The target was a DUF3168 domain-containing protein from Actinomycetes, possibly just one domain of it.

Target sequence: MTDRFDTVLADLVRELREAGIGRVDWDPSRLIAPCAVVTLTELEPGTLDGDLTATWETVLIAPDLSRTASIRQLASLLGAALTVIDTDDRIRASSVSLPSSGQHRLPALIITHTTPVKGT

Starting minibinder: SREKRIRLFLAALPILFEFYSKGASLEEVEEIYKEVKKVLEEAKKETDLPEEVDASIQKIFEQYKKVAEKLEAEQ

A model of the two together, with the target as the first chain:
């Protein structure tokens, strides 16, 4: 069954929290690392019957600790996220900021994944 | 599946190594290598795919060697 994008997003956030990522949201303004941000980056025609393909980026963000502590935190977040998210090897490293960190960049892994969603 | 999840997890570790090795000293790269290896050894205890974890350990070692050689050459 195909759901609207807002239902799919809410389910992703809930499932990531249930997997053990304590802070998960689509709105980064309420987040402090370690956390995950779920962002819709693209909608495109997927199949007939009005379905769309939503492209999500789930950004796993660790606090800026020592290099080894940050690696361990990102590995832990990734292990939890992969129990929820199915991807075709689209994981990359980056540095990102949160509103709570100002201009300070935090270590991150970005998982790109897709789901079908309803157009209406 | 559990197998796809461990393979994705293993594929991310070289990416983390490369990212954290940028701008690192030779000593820091060795510390990063040891931590990534430790993460892999812990994962090996919990996986159905220990041979793939061993291959990932070897891949991380080879990656470490390349970075270390480059840093020594820049001295």
């Amino acid at each position: 069954m195909t759901d609207r994008f807002d239902t799919v997003l809410a389910d992703l956030v809930r499932e990531l929290r249930e997997a053990g990522i304590g802070r998960v949201d689509w709105d980064p303004s309420r987040l402090i690392a370690p956390c995950a941000v779920v962002t819709l980056t693209e909608l495109e025609p997927g199949t007939l019957d009005g379905d769309l393909t939503a492209t999500w980026e789930t950004v796993l963000i660790a606090p800026d600790l020592s290099r080894t502590a940050s690696i361990r935190q990102l590995a832990s977040l990734l292990g939890a996220a992969l129990t929820v998210i199915d991807t075709d090897d689209r994981i990359r490293a980056s540095s990102v900021s949160l509103p709570s960190s100002g201009q300070h960049r935090l270590p991150a892994l970005i998982i790109t994944h897709t789901t079908p969603v309803k157009g209406t | 599946s559990r197998e796809k999840r461990i393979r994705l997890f293993l594929a991310a570790l070289p990416i983390l190594f490369e990212f954290y090795s940028k701008g690192a000293s030779l000593e820091e790269v060795e510390e990063i290598y040891k931590e990534v290896k430790k993460v892999l050894e812990e994962a090996k205890k919990e996986t159905d795919l220990p041979e793939e974890v061993d291959a990932s350990i070897q891949k991380i070692f080879e990656q470490y060697k390349k970075v270390a050689e480059k840093l020594e050459a820049e001295q």

Every structure and outcome here was computed, so each verdict reflects a modelled interface and not a laboratory measurement.

## Variant 1: position 32

The swap was I to M at position 32, in the binder's second helix, where isoleucine rested against the target's R67 and I71. Computed binding went down. Methionine reached the same residues, and a few neighboring contacts even appeared, so the contacts did not explain the drop. The stiffer, branched isoleucine may simply have fitted better. The starting design remained the parent sequence, the best so far and the basis for the next swap.

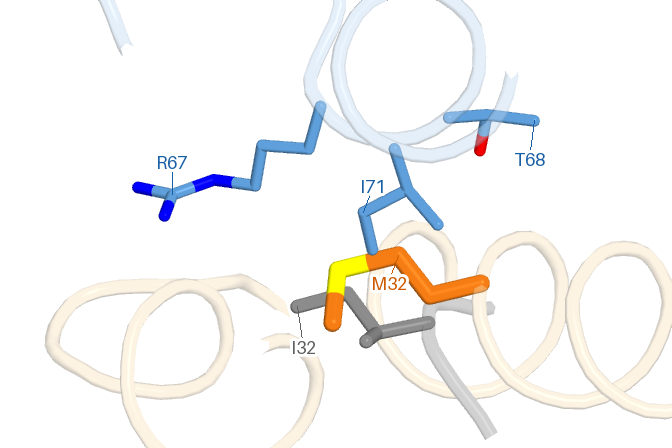
I to M at position 32 near R67, T68 and I71, with the old side chain gray, the new one orange and target residues blue. Dashes in these pictures mark polar contacts in a single prediction; the text goes by what most predictions agree on, which may be fewer bonds.

## Variant 2: positions 4 and 15

Two swaps came together in the first helix: K to V at position 4 and I to V at position 15. K4 formed salt bridges with the target's D86 and D88 and hydrogen-bonded to its T87 backbone, while I15 lay against its R92. The pair was predicted to be severely damaging, leaving no reliable binding pose. Valine cannot replace lysine's charge and is shorter than isoleucine, so either swap could have been responsible.

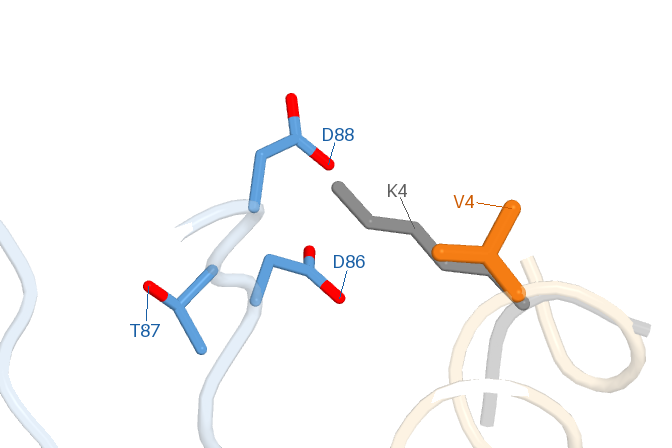
K to V at position 4, with the target's D86, T87 and D88.

## Variant 3: position 28

Next came E to L at position 28, a second-helix glutamate that formed a salt bridge with the target's R67. Computed binding fell sharply, and the binder could not be placed with confidence. Leucine offers arginine no opposite charge, which suggested that this ion pair helped anchor the helix.

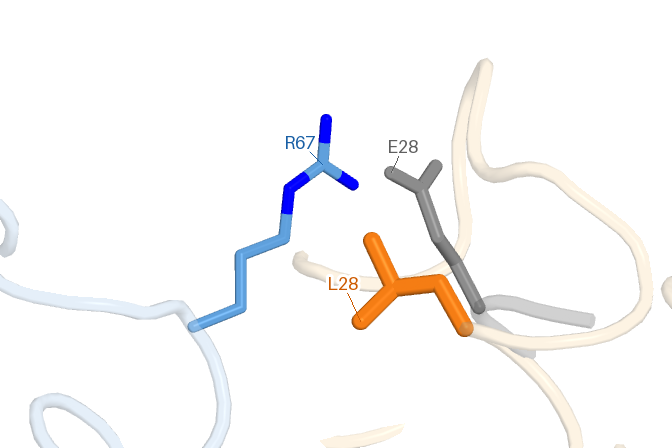
E to L at position 28, beside the target's R67.

## Variant 4: position 36

V to F at position 36 changed a second-helix residue that touched the target's I71. The swap was predicted to be very damaging, and no dependable pose emerged. Both side chains are hydrophobic, but an aromatic ring probably needed more room than this spot allowed.

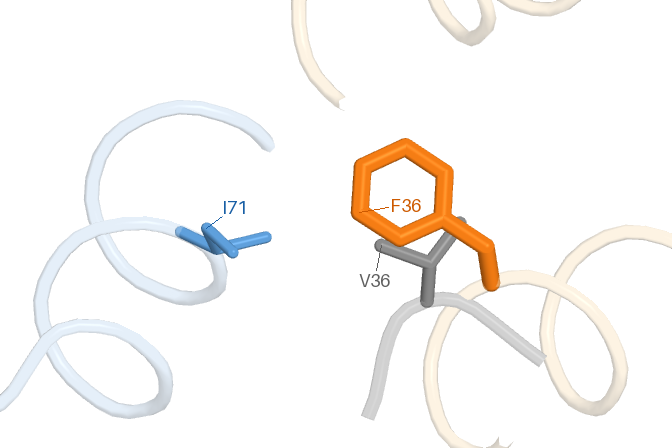
V to F at position 36, next to the target's I71.

## Variant 5: position 42

Farther along that helix, E to Y at position 42 replaced a glutamate paired with the target's R72. Computed binding went down. Tyrosine found no lasting contact with the target. An unfavorable approach between the binder's K38 and R72, both positive, also disappeared, but that relief apparently did not make up for the lost salt bridge.

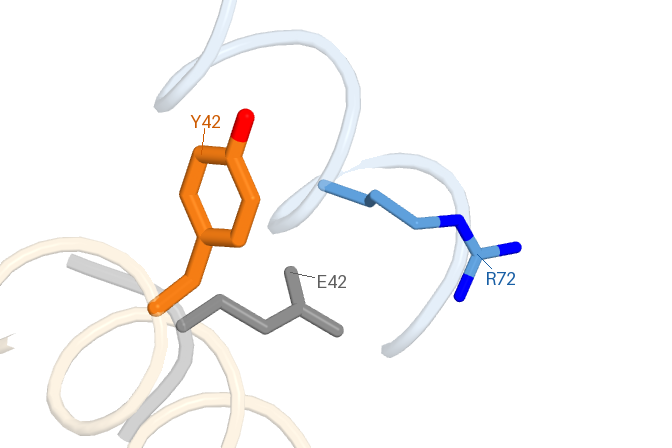
E to Y at position 42, with the target's R72.

## Variant 6: positions 4 and 8

This variant combined K to N at position 4 with L to W at position 8. K4 engaged the target's D86, T87 and D88, and L8 nestled against its L82, T87 and I91. Computed binding dropped steeply, with no trustworthy placement of the binder. Asparagine removed a charge and tryptophan may have overfilled a leucine-sized site, but the two effects could not be separated.

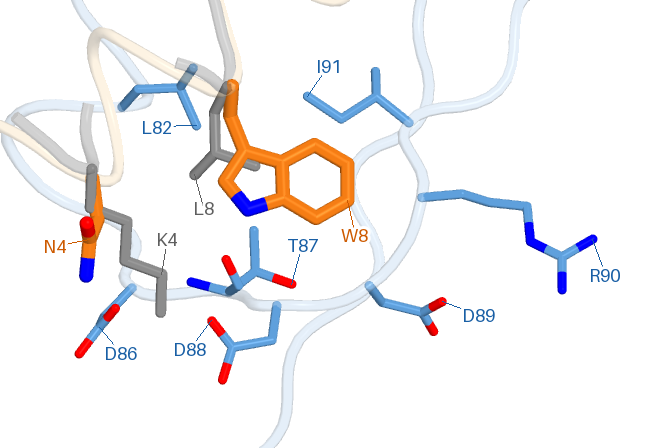
K to N at position 4 and L to W at position 8, near the target's L82, D86, T87, D88 and I91.

## Variant 7: position 28

With E to F at position 28, the glutamate that paired with the target's R67 was changed again. The prediction was for heavy damage, and the pose became uncertain. An aromatic ring can stack against arginine, but here it seemed no better than leucine at standing in for a negative charge.

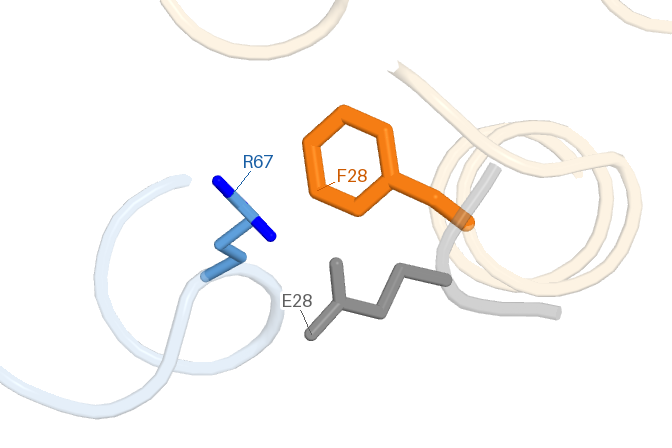
E to F at position 28, laid onto the parent sequence's pose beside the target's R67.

## Variant 8: position 35

The swap was E to R at position 35, where the second-helix glutamate touched the target's T68 and made a salt bridge with its R72. Computed binding went far down, and no convincing complex formed. Reversing the charge would have removed an attraction and likely added repulsion from R72.

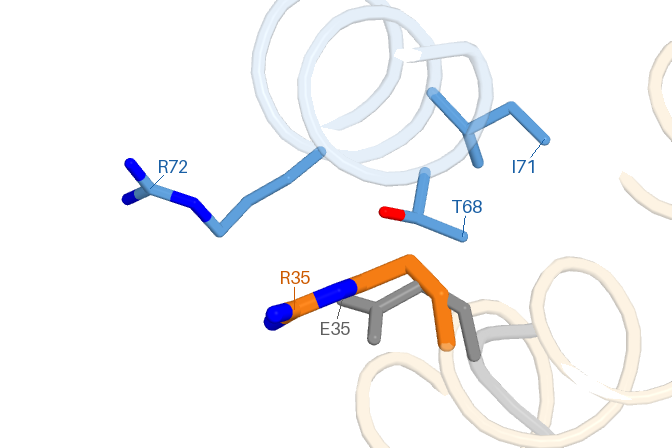
E to R at position 35, among the target's T68, I71 and R72.

## Variant 9: position 35

E to S at position 35 put a small, neutral residue in place of that same partner of the target's T68 and R72. This too was predicted to be highly damaging, with the binder's position unresolved. Since serine brings no positive charge, repulsion alone could not explain both results. Glutamate's own charge and reach probably mattered.

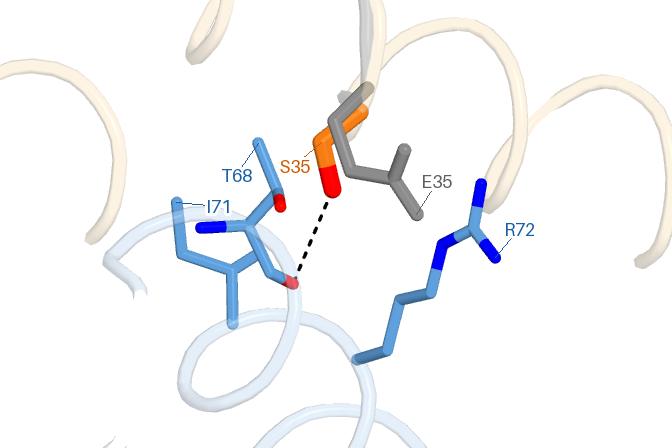
E to S at position 35, with the target's T68, I71 and R72.

## Variant 10: position 19

F to Y at position 19 added a hydroxyl to a first-helix ring lying against A93 and S94, on a strand of the target. Computed binding rose substantially, and this became the parent sequence. Tyrosine kept those contacts and also reached the target's P107. Elsewhere, the binder's E35 gained contact with I71, while its E42 lost the bridge to R72. The hydroxyl plausibly suited this serine-bearing strand, adding a polar tip without giving up the ring's packing.

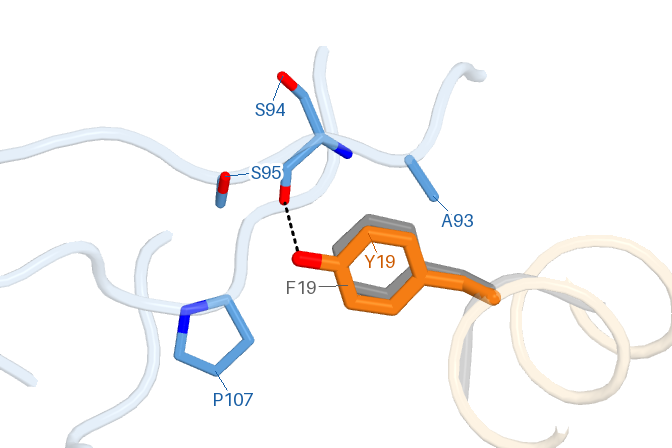
F to Y at position 19, near the target's A93, S94, S95 and P107.

## Variant 11: position 49

L to I at position 49 altered a binder loop residue that had no consistent contact with the target. It was predicted to be strongly damaging, and confidence in the pose was lost. Interface contacts offered no explanation. Moving the side chain's branch closer to the backbone might have disturbed the binder's own fold.

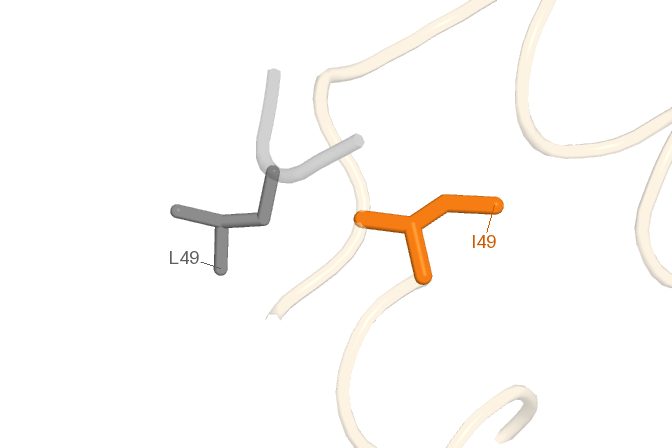
L to I at position 49, laid onto the parent sequence's pose, with no target residue close enough to draw.

## Variant 12: positions 4 and 49

Here K to R at position 4 accompanied L to I at position 49. K4 contacted the target's D86, T87 and D88, whereas L49 sat away from the interface. Computed binding again fell a long way, without a reliable pose. The loop swap had done as much alone, so this said little about arginine.

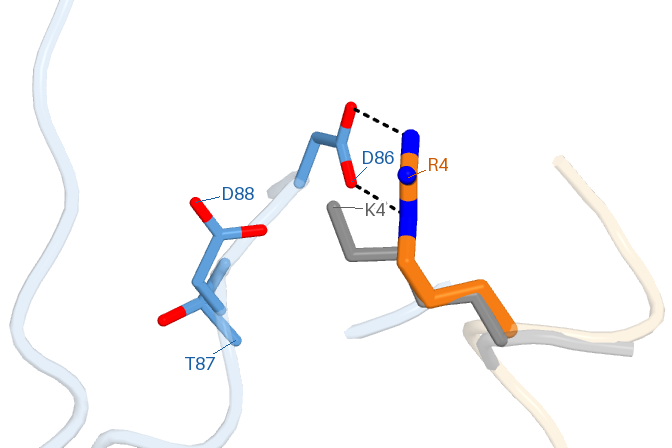
K to R at position 4, alongside the target's D86, T87 and D88.

## Variant 13: positions 4 and 28

K to R at position 4 was now paired with E to Q at position 28. The lysine bridged to the target's D86 and D88 and bonded to its T87 backbone, and the glutamate bridged to its R67. The combination was predicted to be very damaging. R4 kept the salt bridges but lacked the T87 bond, and Q28 only grazed R67. Given the other swaps at position 28, the missing negative charge was the likelier cause, though it was not tested alone here.

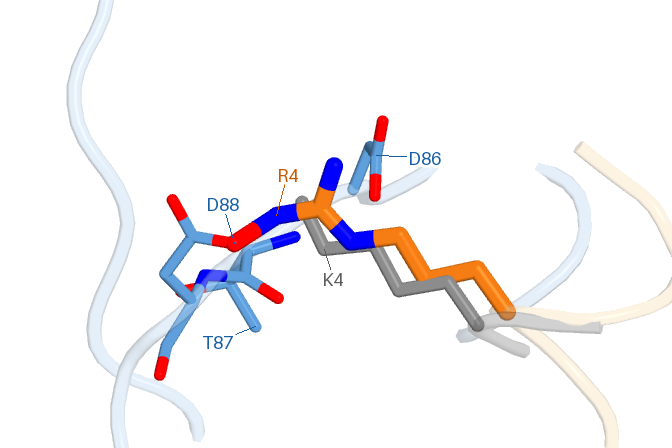
K to R at position 4, facing the target's D86, T87 and D88.

## Variant 14: positions 12 and 32

The swaps were A to W at position 12 and I to Y at position 32. A12, in the first helix, touched the target's I91, and I32 met its R67 and I71. Computed binding plunged, and the model settled on no credible pose. Either large ring could have crowded the interface.

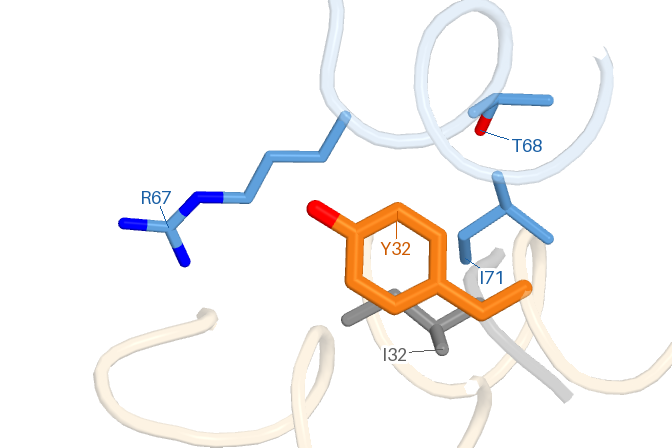
I to Y at position 32, near the target's R67, T68 and I71.

## Variant 15: position 39

V to L at position 39 lengthened a second-helix side chain that touched the target's A75. The swap was predicted to be advantageous and joined Y19 in the parent sequence. Leucine reached both A75 and R72 on the target, and the binder's E42 regained its bridge to R72. The binder's F9 lost contact with G79, and its E35 and V36 with I71. Leucine probably filled space beside the small alanine well enough to outweigh those losses.

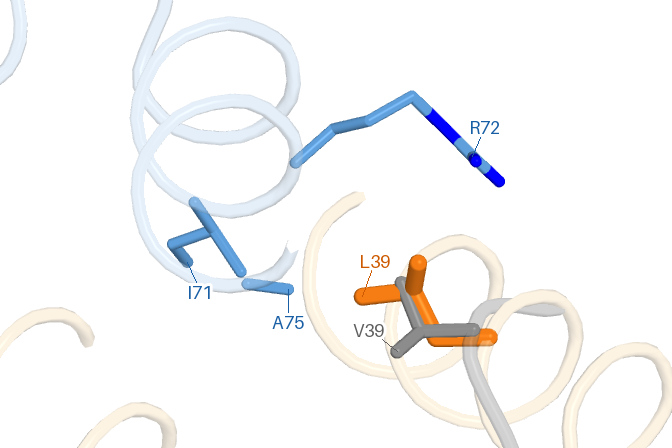
V to L at position 39, with the target's I71, R72 and A75.

## Variant 16: position 9

In the first helix, F to I at position 9 replaced a ring resting on the target's A75 and L78. Computed binding went down sharply. Isoleucine touched only L78, and the binder's L8, I15 and L39 lost contact with the target's T87, A93 and R72, respectively. The ring's breadth apparently both covered this hydrophobic patch and helped seat the surrounding residues.

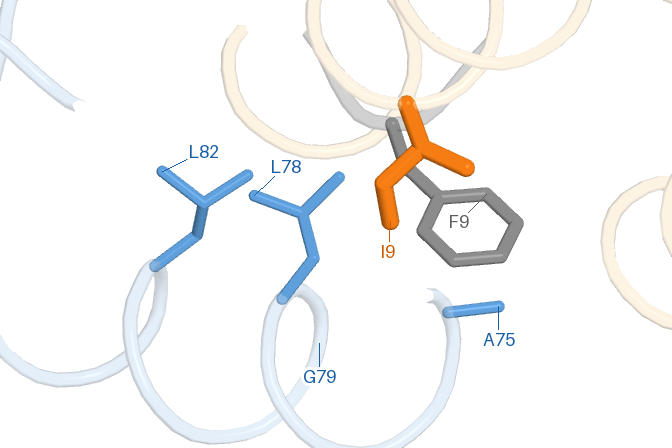
F to I at position 9, by the target's A75, L78, G79 and L82.

## Variant 17: position 28

E to D at position 28 shortened the acidic partner of the target's R67. It was predicted to be tolerated, with binding about level, and the parent sequence kept glutamate. Aspartate preserved the salt bridge and also lay against R67. Set beside leucine, phenylalanine and glutamine, this suggested that charge mattered more here than exact length.

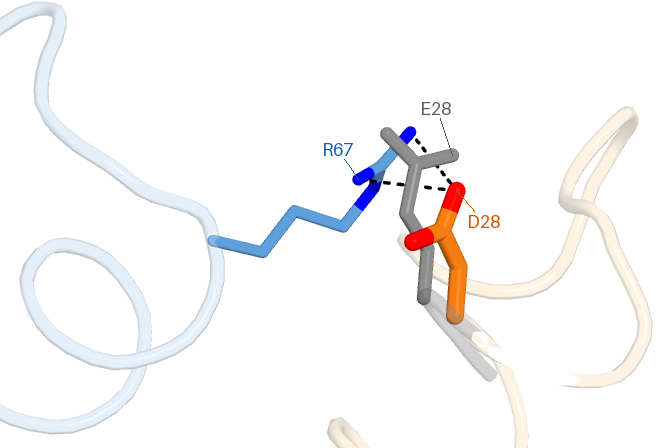
E to D at position 28, next to the target's R67.

## Variant 18: positions 4 and 20

This variant joined K to R at position 4 with Y to F at position 20. K4 engaged the target's D86, T87 and D88. Y20, in the first helix, touched its I71, L74 and P107 and had a backbone hydrogen bond with R67. Computed binding went up, and both swaps entered the parent sequence.

R4 held on to D86 and T87 but let go of D88. F20 kept tyrosine's contacts and also pressed against R67 and S70. The binder's K22 gained a backbone hydrogen bond with R67, and its V36 touched I71 again. Dropping the hydroxyl may have let the ring settle into a largely hydrophobic site, but neither swap could be credited alone.

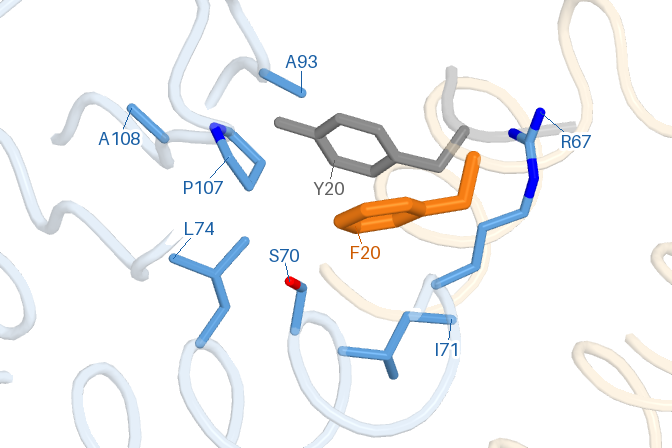
Y to F at position 20, surrounded by target residues including R67, S70, I71, L74 and P107.

## Variant 19: position 39

L to M at position 39 changed the leucine that lay against the target's R72 and A75. The swap was predicted to be damaging and was not kept. Methionine reached I71 as well, but the binder's V36 lost contact with I71, its E35 with T68 and its L8 with I91. The longer, more flexible chain may have unsettled the packing, leaving leucine a better fit than either valine or methionine.

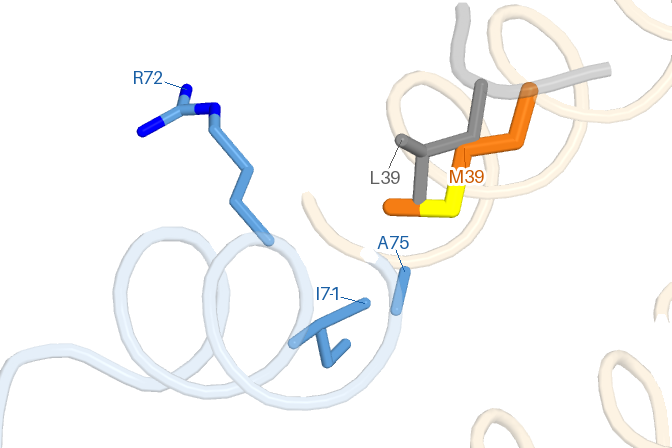
L to M at position 39, near the target's I71, R72 and A75.

## What this target wants

The best design was variant 18, carrying K to R at position 4, F to Y at position 19, Y to F at position 20 and V to L at position 39. Its modelled interface was confident, and its computed binding was far above the starting design's.

Best sequence: SRERRIRLFLAALPILFEYFSKGASLEEVEEIYKEVKKLLEEAKKETDLPEEVDASIQKIFEQYKKVAEKLEAEQ

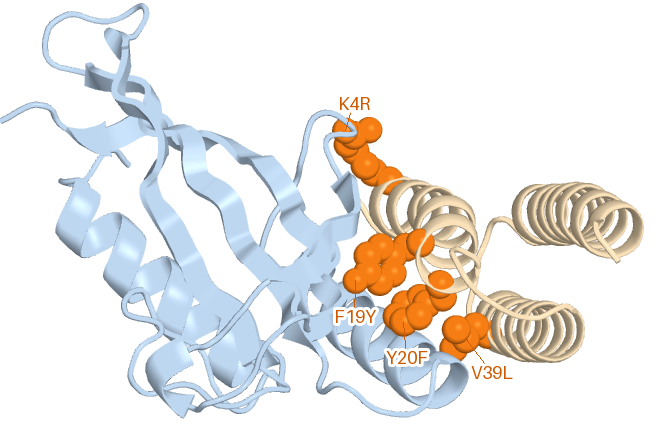
The whole final complex, with the target pale blue, the binder pale orange and side chains that differ from the start as orange spheres.

The predictions favored a closely fitted hydrophobic center. On the binder's first helix, that meant a broad ring at position 9 against the target's A75 and L78, and a ring at position 20 near its I71, L74 and P107, with L8, I15 and L16 alongside. Tyrosine at position 19 gave the largest predicted gain, and in the best design it hydrogen-bonded to the target's S95. The second helix did best with medium-sized, branched side chains at I32, V36 and L39.

Around that center, the predictions favored complementary charges: glutamate or aspartate at position 28 for the target's R67, and glutamates at positions 35 and 42 for its R72. Lysine or arginine at position 4 suited the acidic loop around the target's D86, although that position was never changed alone.

The predictions argued against neutralizing or reversing those acidic side chains, shrinking F9, using methionine at position 32 or 39, or putting a large ring at position 36. Rings at positions 8, 12 and 32 also fared poorly, but only as parts of paired swaps. They also favored leaving the binder's L49 alone, even though it made no lasting contact with the target.